# Recognition of RuvC by a Minibinder

The target was the bacterial crossover junction endodeoxyribonuclease RuvC.

Target sequence: MRILGLDPGIRCTGYGLIAVHSREPTLVDYGTITPPPDATMGERLAVLYDDLAQLIDMTKPDELAIEATFYGINVKSALILGQAKGVALLCAAHHRLPAAEYAPRKVKLATTGNGRAAKEQVQYMVQRILNMDHPPQPMDASDALAVAICHHQQRRLAGVGLSAKIPGA

Starting binder: EELSEEEKEERDRRARELVKLYLKLKKRGLNVKHNGLEEEAKKYKERVRREGSSEEDEELIAELEQ

The two are predicted to dock like this:
Amino acid sequence: MRILGLDPGIRCTGYGLIAVHSREPTLVDYGTITPPPDATMGERLAVLYDDLAQLIDMTKPDELAIEATFYGINVKSALILGQAKGVALLCAAHHRLPAAEYAPRKVKLATTGNGRAAKEQVQYMVQRILNMDHPPQPMDASDALAVAICHHQQRRLAGVGLSAKIPGA
Amino acid sequence: EELSEEEKEERDRRARELVKLYLKLKKRGLNVKHNGLEEEAKKYKERVRREGSSEEDEELIAELEQ
Repeated sequence: MRILGLDPGIRCTGYGLIAVHSREPTLVDYGTITPPPDATMGERLAVLYDDLAQLIDMTKPDELAIEATFYGINVKSALILGQAKGVALLCAAHHRLPAAEYAPRKVKLATTGNGRAAKEQVQYMVQRILNMDHPPQPMDASDALAVAICHHQQRRLAGVGLSAKIPGA
Repeated sequence: EELSEEEKEERDRRARELVKLYLKLKKRGLNVKHNGLEEEAKKYKERVRREGSSEEDEELIAELEQ
């Protein structure tokens, strides 16, 4: 089964795709969706939706995990990030893809054992967990892989498996 | 350290599947960078060059180099 992790953003959205056949996850792919730099807000959201839909269609994830924005940023920035997250969740719903949201602290805790870990510590642990030859780059993609790993860990803690529908955060 | 022949066959089978996926995704012309699949394709080419190629491997490498 495959988990697609997302780190949503208007300028750049990270994605990480992992496979779980046994207790250990394996890397399938990771990367970024980057709308043209001169695109309007609406055009950026359209690119995000369209490219995410194609990625879902081609890679066939079973579940989606997305990083939630948390306290500590200004309201304008939170609203902008919420737009990207909203588009990603809409795309998942249109594909009947179960989606779950995770706070940054939970993602850090799941990957490193420390909810206050630095991003570089998270990146190192992602590399180790997935047996990667190099740390994942860019950081947006590393964060997306961390979200996918977090989701895998939370599924295991919840027991046998998730229902056909994963509630939002 | 050393992979069994069965493990090598599975590694090679999986690598070809990922390369095929990469080629399909590249044809879509998305605003997506497929860093993981690109890295896998590079490793695949290097391994085939070093260890020898089948007809299927040569076809995939030719398509990758387009």

Every structure and binding outcome described here was computed, and none was measured.

## The binder's strand and flanking helices

The first mutant combined K33->V, in the binder's strand, with N35->H, in its second helix. K33 paired backbones with target T32; N35 did so with target Y30, packed against Y30 and G31, and hydrogen-bonded to the Q137 backbone. Of the two designs, the original was predicted to bind better, and it remained the working design. Both backbone pairings survived, but H35 exchanged the Q137 bond for contact with target P138, a possible cost.

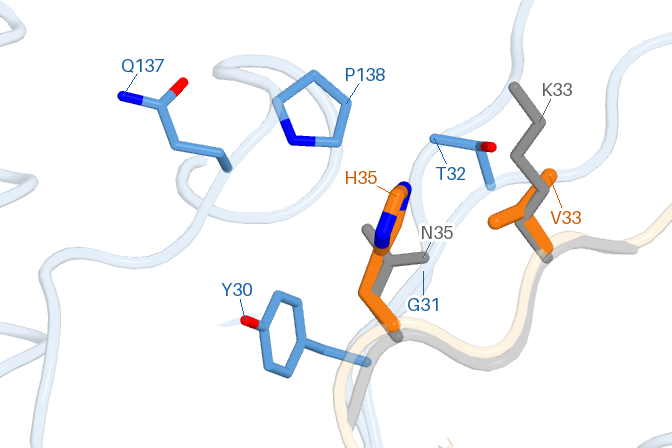
N35->H and K33->V near target Y30, T32 and Q137, with old side chains gray, new ones orange and target residues blue. Throughout, dashed lines are the polar contacts of just the one model drawn; the text goes by what most predictions agree on, which may be fewer bonds.

Next came L25->F, in the first helix, with V32->I, in the strand. L25 rested on target M58, and V32 on target Y15, I33 and D51. Predicted binding rose, and this mutant became the working design. F25 spread across target L55, M58 and T59, while I32 kept Y15 and D51; binder N31 lost its side-chain bond to D51. The aromatic ring probably covered the target helix better, although the edits were not tested apart.

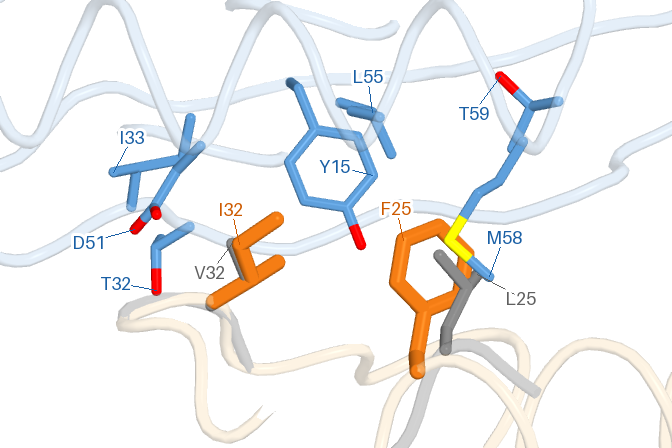
V32->I and L25->F with target Y15, D51, L55, M58 and T59.

F25->L restored leucine over that helical patch and was paired with L30->I, where the binder's loop touched target Q54. Under these edits, computed affinity moved sharply downward. L25 missed target L55, I30 made no lasting contact, and binder R28 lost its hydrogen bond to Q54. Either edit could have loosened the grip on the helix.

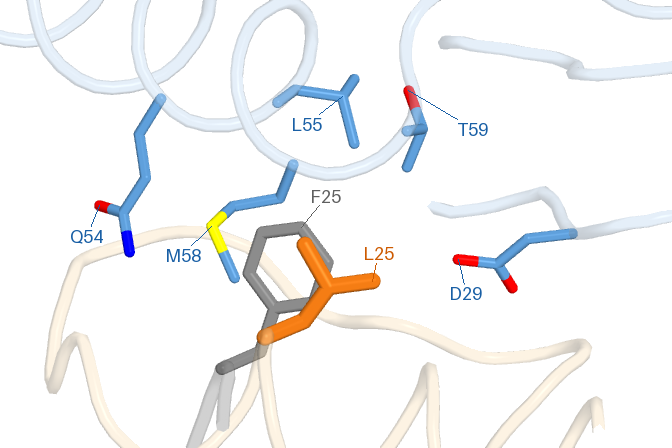
F25->L beside target L55, M58 and T59.

L30->I appeared again with L18->I, at a first-helix residue that only grazed target V28. The mutant was classed as strongly affinity-reducing in the prediction. I18 had no stable contact, and although I30 still touched Q54, binder N31 let go of target T34, V47 and D51. Branching close to the backbone may have distorted the loop.

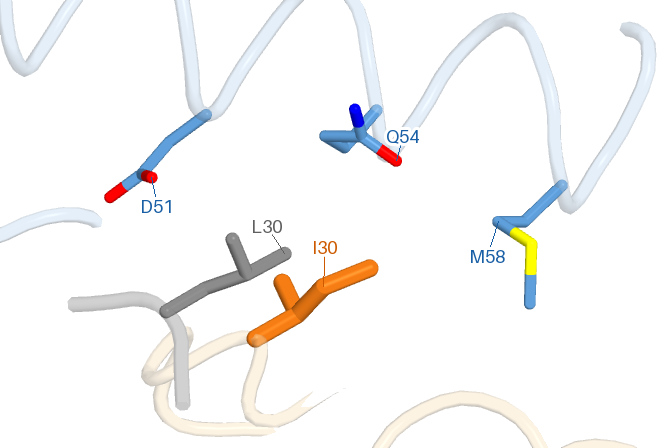
L30->I near target D51, Q54 and M58.

F25->Q was combined with E39->S. F25 covered target L55, M58 and T59, while E39, in the second helix, packed against and hydrogen-bonded to target Y30. These edits greatly reduced modelled binding. No reliable bound arrangement emerged, so the explanation is tentative: a polar amide suits a greasy patch poorly, and serine may be too short to reach Y30.

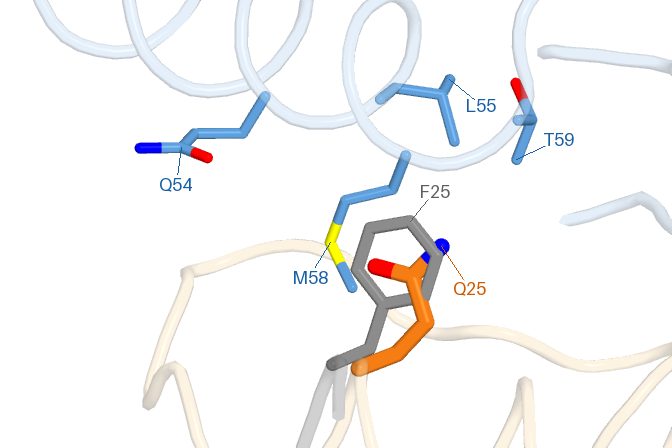
F25->Q beside target Q54, L55, M58 and T59.

L21->F enlarged a first-helix residue lying against target M58 and T59. Between this mutant and the working design, the latter was by far the better predicted binder. F21 touched the same residues, so the contacts left the loss unexplained.

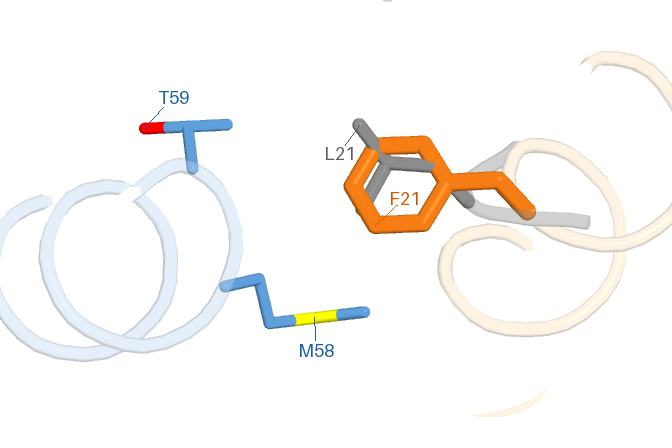
L21->F with target M58 and T59.

## Along the target's strand and helix

G36->Y added a side chain early in the second helix, where glycine made backbone hydrogen bonds to target D29 and Y30. Given this edit, predicted binding dropped. Y36 lay along target L27 through Y30, but the D29 bond vanished and binder E39 lost hold of Y30. The ring seemed to displace polar contacts worth more than its added packing.

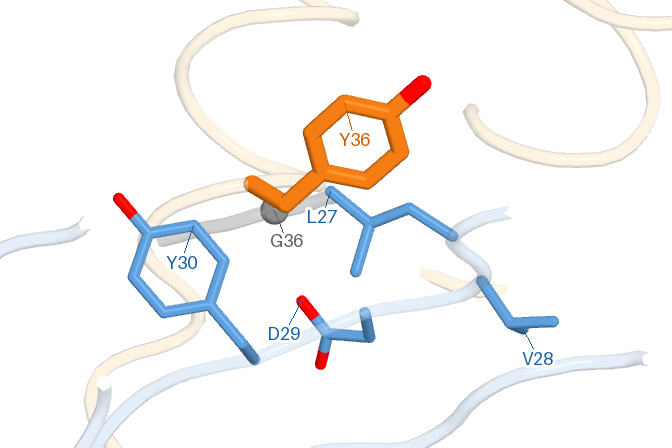
G36->Y against target L27, V28, D29 and Y30.

N31->I came with L37->A. In the binder's loop, N31 packed on target V47 and bonded through its backbone to T34 and D51; in the second helix, L37 leaned on target D29 and made a backbone bond to it. Computed affinity moved far downward, and the binder could not be placed with confidence. Asparagine adopts turn conformations that isoleucine resists, which may have mattered, as may the shortening of L37.

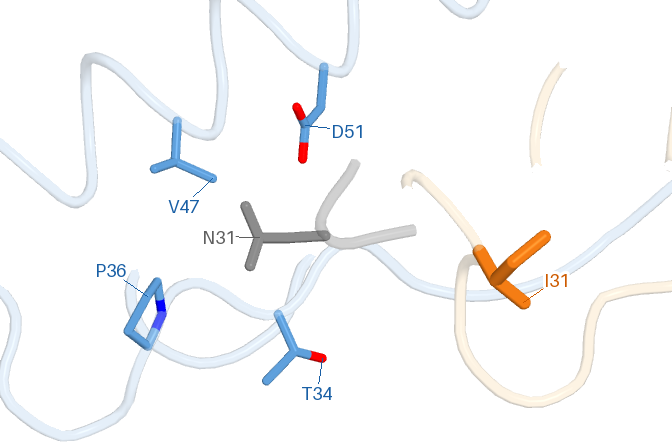
N31->I, laid onto the earlier design's pose, near target T34, V47 and D51.

F25->M, alone, put a flexible chain in place of the ring on target L55, M58 and T59. The prediction classed this mutant as strongly affinity-reducing. M25 retained L55 and M58 but not T59, suggesting that hydrophobicity was insufficient without the ring's breadth and rigidity.

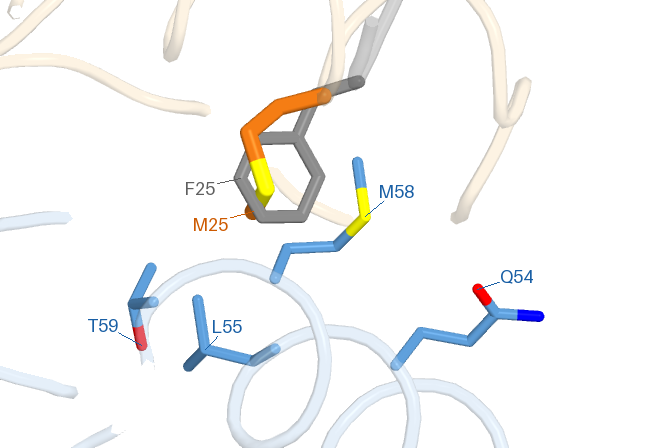
F25->M with target L55, M58 and T59.

L30->D introduced a charge where leucine touched target Q54. The edit did not appreciably alter predicted binding and was not kept. D30 still packed on Q54 and added a hydrogen bond to it, while binder I32 reached target L55 and binder K33 bonded to Y15. This loop position apparently did not require a hydrophobic residue.

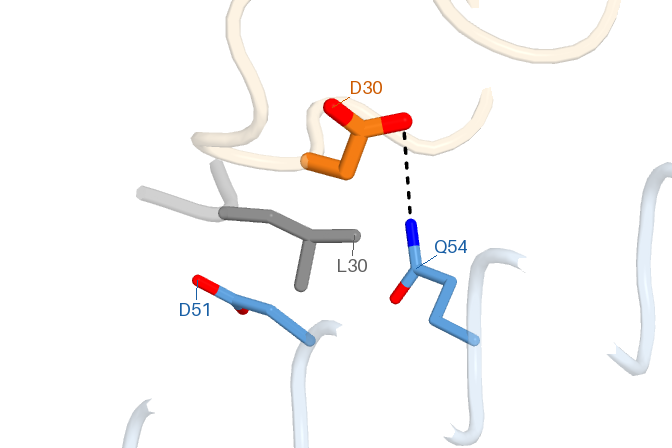
L30->D near target D51 and Q54.

N31->S and L37->I revisited the loop residue on target T34, V47 and D51 and the helical residue on target D29. Of the two designs, the working design was expected to bind much better. The mutant had no trustworthy docked position. Even mild substitutions seemed poorly tolerated at one or both sites, though the pairing concealed which.

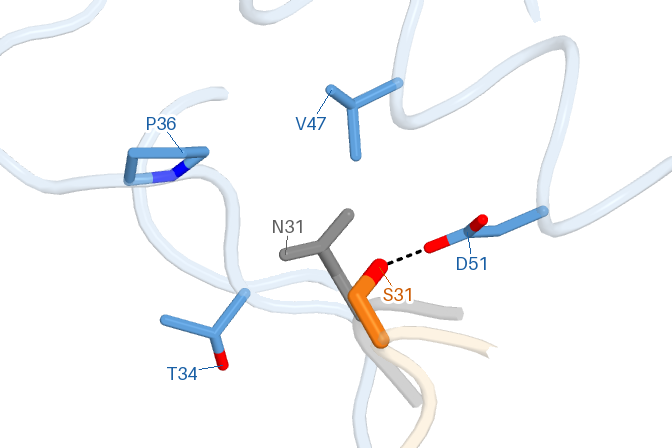
N31->S near target T34, V47 and D51.

K33->M removed the charge from the strand residue whose backbone paired with target T32. With this edit, modelled binding fell steeply. M33 preserved the pairing and added a backbone bond to target Y15, so the contacts offered no explanation.

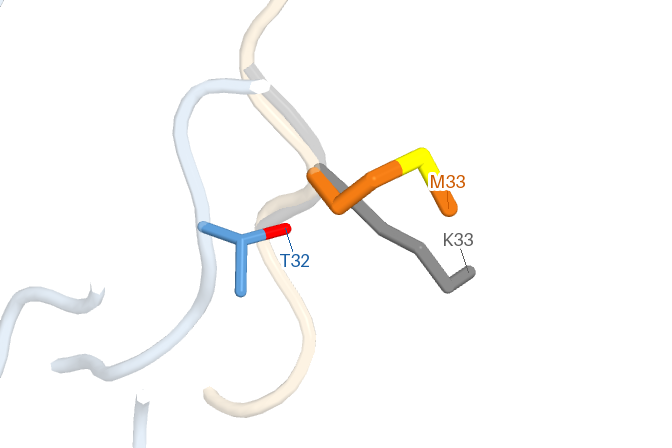
K33->M opposite target T32.

## Helical packing and polar contacts

L21->M was joined by R28->N in the first helix. L21 sat on target M58 and T59, while R28 packed on target Q54 and M58 and hydrogen-bonded to Q54. Predicted affinity moved steeply downward. M21 shifted to target V28, N28 barely reached its partners, and binder N31 lost its bonds to T34 and D51. Together the edits probably weakened the hold on the target helix.

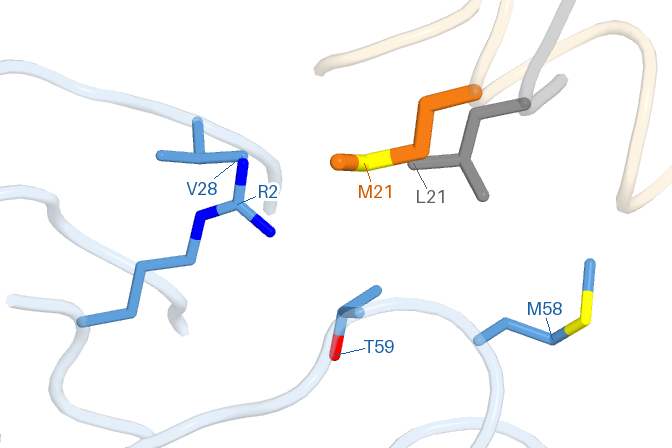
L21->M among target V28, M58 and T59.

N31->L and N35->W replaced the asparagines bonded to target T34 and D51, and to target Y30 and Q137, respectively. This mutant was computed to be strongly affinity-reducing. L31 kept only its packing on target V47; W35 stayed on Y30 and G31 but traded Q137 for P138. Hydrophobic bulk seemed a poor substitute for the lost hydrogen bonds.

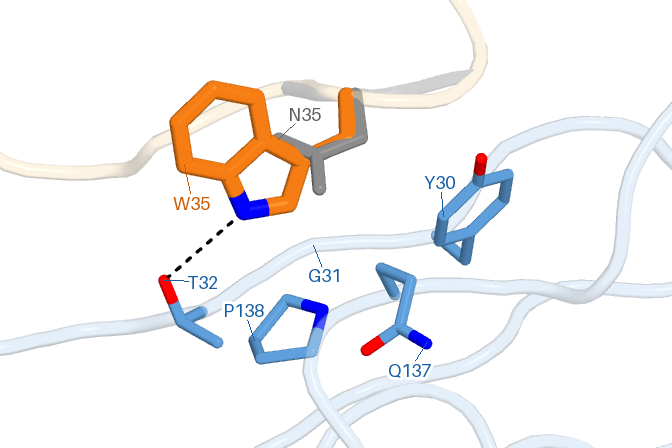
N35->W near target Y30, G31, Q137 and P138.

H34->F changed a strand residue that hydrogen-bonded to target Y15 and D29. The edit reduced predicted binding. F34 merely brushed target Y15, D29, Y30 and L55, suggesting that histidine's polar nitrogens mattered more than its flat ring.

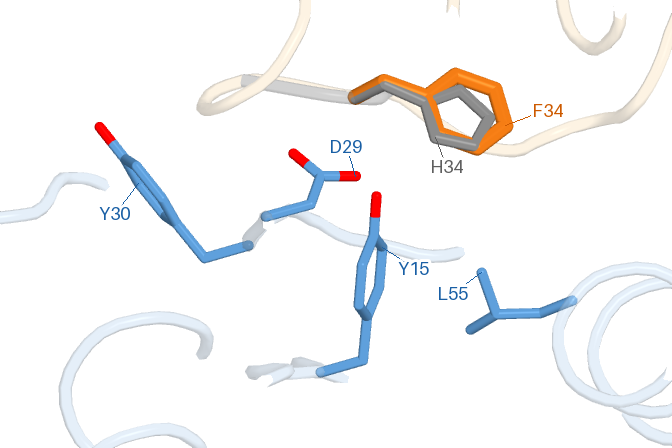
H34->F with target Y15, D29, Y30 and L55.

F25->I set a branched side chain over target L55, M58 and T59. The working design was much the better binder in the prediction. I25 reached only M58, and binder N31 lost T34, V47 and D51. Poorer coverage of the helix may have unsettled the neighboring loop too.

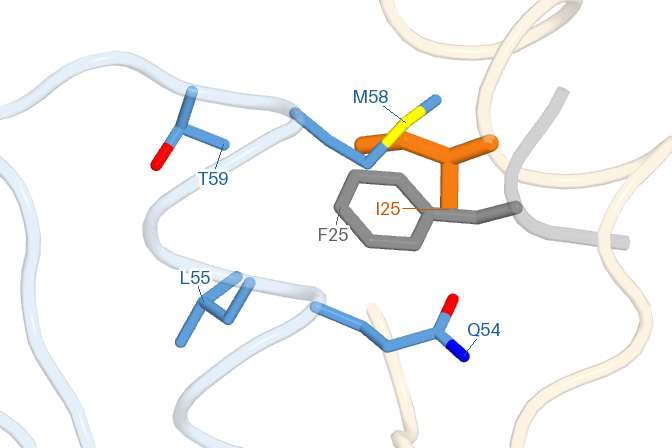
F25->I beside target L55, M58 and T59.

K24->E reversed the charge of a first-helix residue resting on target M58. Predicted binding rose, and the mutant became the working design. E24 still packed on M58, so the contacts did not account for the gain. A better charge balance beside binder K27 and R28 is one possibility.

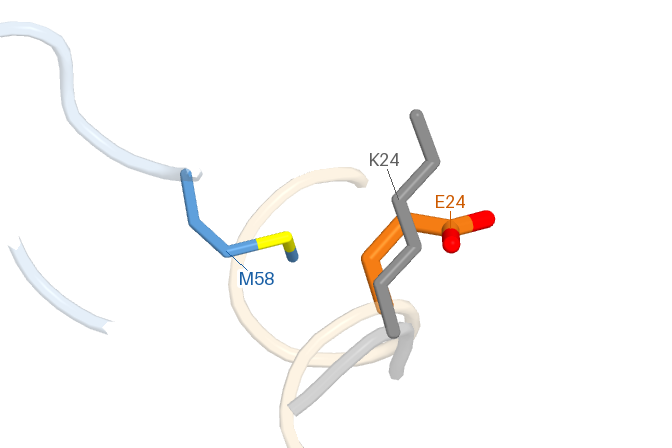
K24->E next to target M58.

L30->A was paired with N35->Y. L30 touched target Q54, and N35 engaged target Y30, G31 and Q137. Under these edits, computed affinity moved downward, and they were not kept. A30 scarcely met Q54, while binder R28 and N31 lost their bonds to Q54 and T34, respectively. Y35, like histidine and tryptophan before it, touched P138 without bonding to Q137. Either edit could have been responsible.

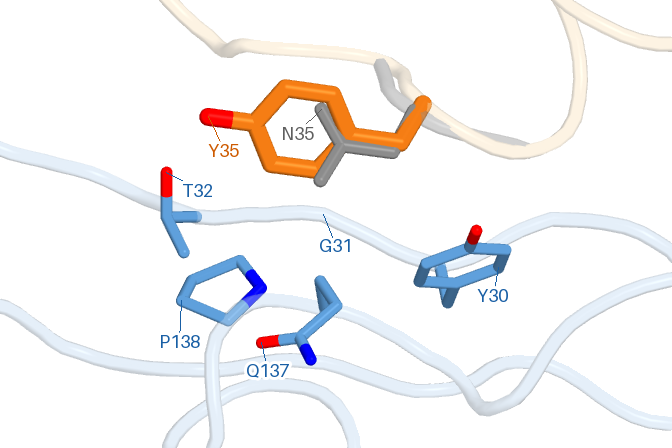
N35->Y near target Y30, G31, Q137 and P138.

## The interface as a whole

The best design carried K24->E, L25->F and V32->I. It was predicted to bind far better than the starting binder, with a confidently modelled interface.

Final binder: EELSEEEKEERDRRARELVKLYLEFKKRGLNIKHNGLEEEAKKYKERVRREGSSEEDEELIAELEQ

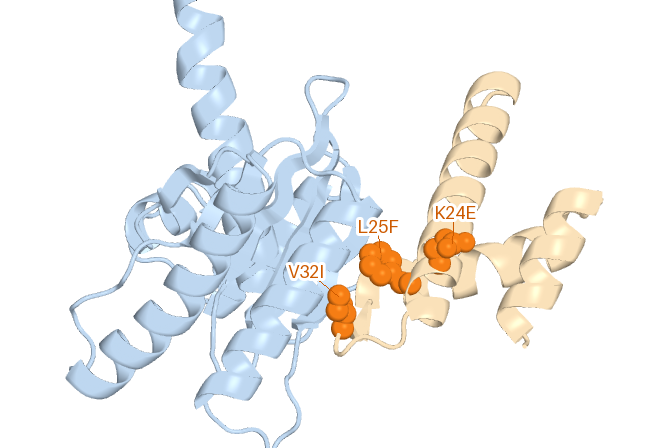
The final complex, with the target pale blue, the binder pale orange and side chains differing from the start shown as orange spheres.

On the target's helix, the predictions favored phenylalanine at binder position 25, spanning L55, M58 and T59; methionine and isoleucine were much poorer. Around it they favored leucine over phenylalanine at 21 and glutamate over lysine at 24, with R28 reaching target Q54. Position 30 accepted leucine or aspartate, whereas both mutants carrying isoleucine there fared badly.

Along the target's strand, the predictions favored preserving the backbone hydrogen bonds from binder positions 31, 33 and 35 to 37, with I32 packed against target Y15 and D51. They preferred lysine at 33, hydrogen-bonding histidine at 34 and glycine at 36. N31, N35, L37 and E39 also appeared worth keeping, though each was changed only alongside another residue. Binder R14 and K43, bonded to target L27 and D133, went untested. The changes to avoid were those that shrank the cover over the target helix or traded the strand's hydrogen bonds for hydrophobic bulk.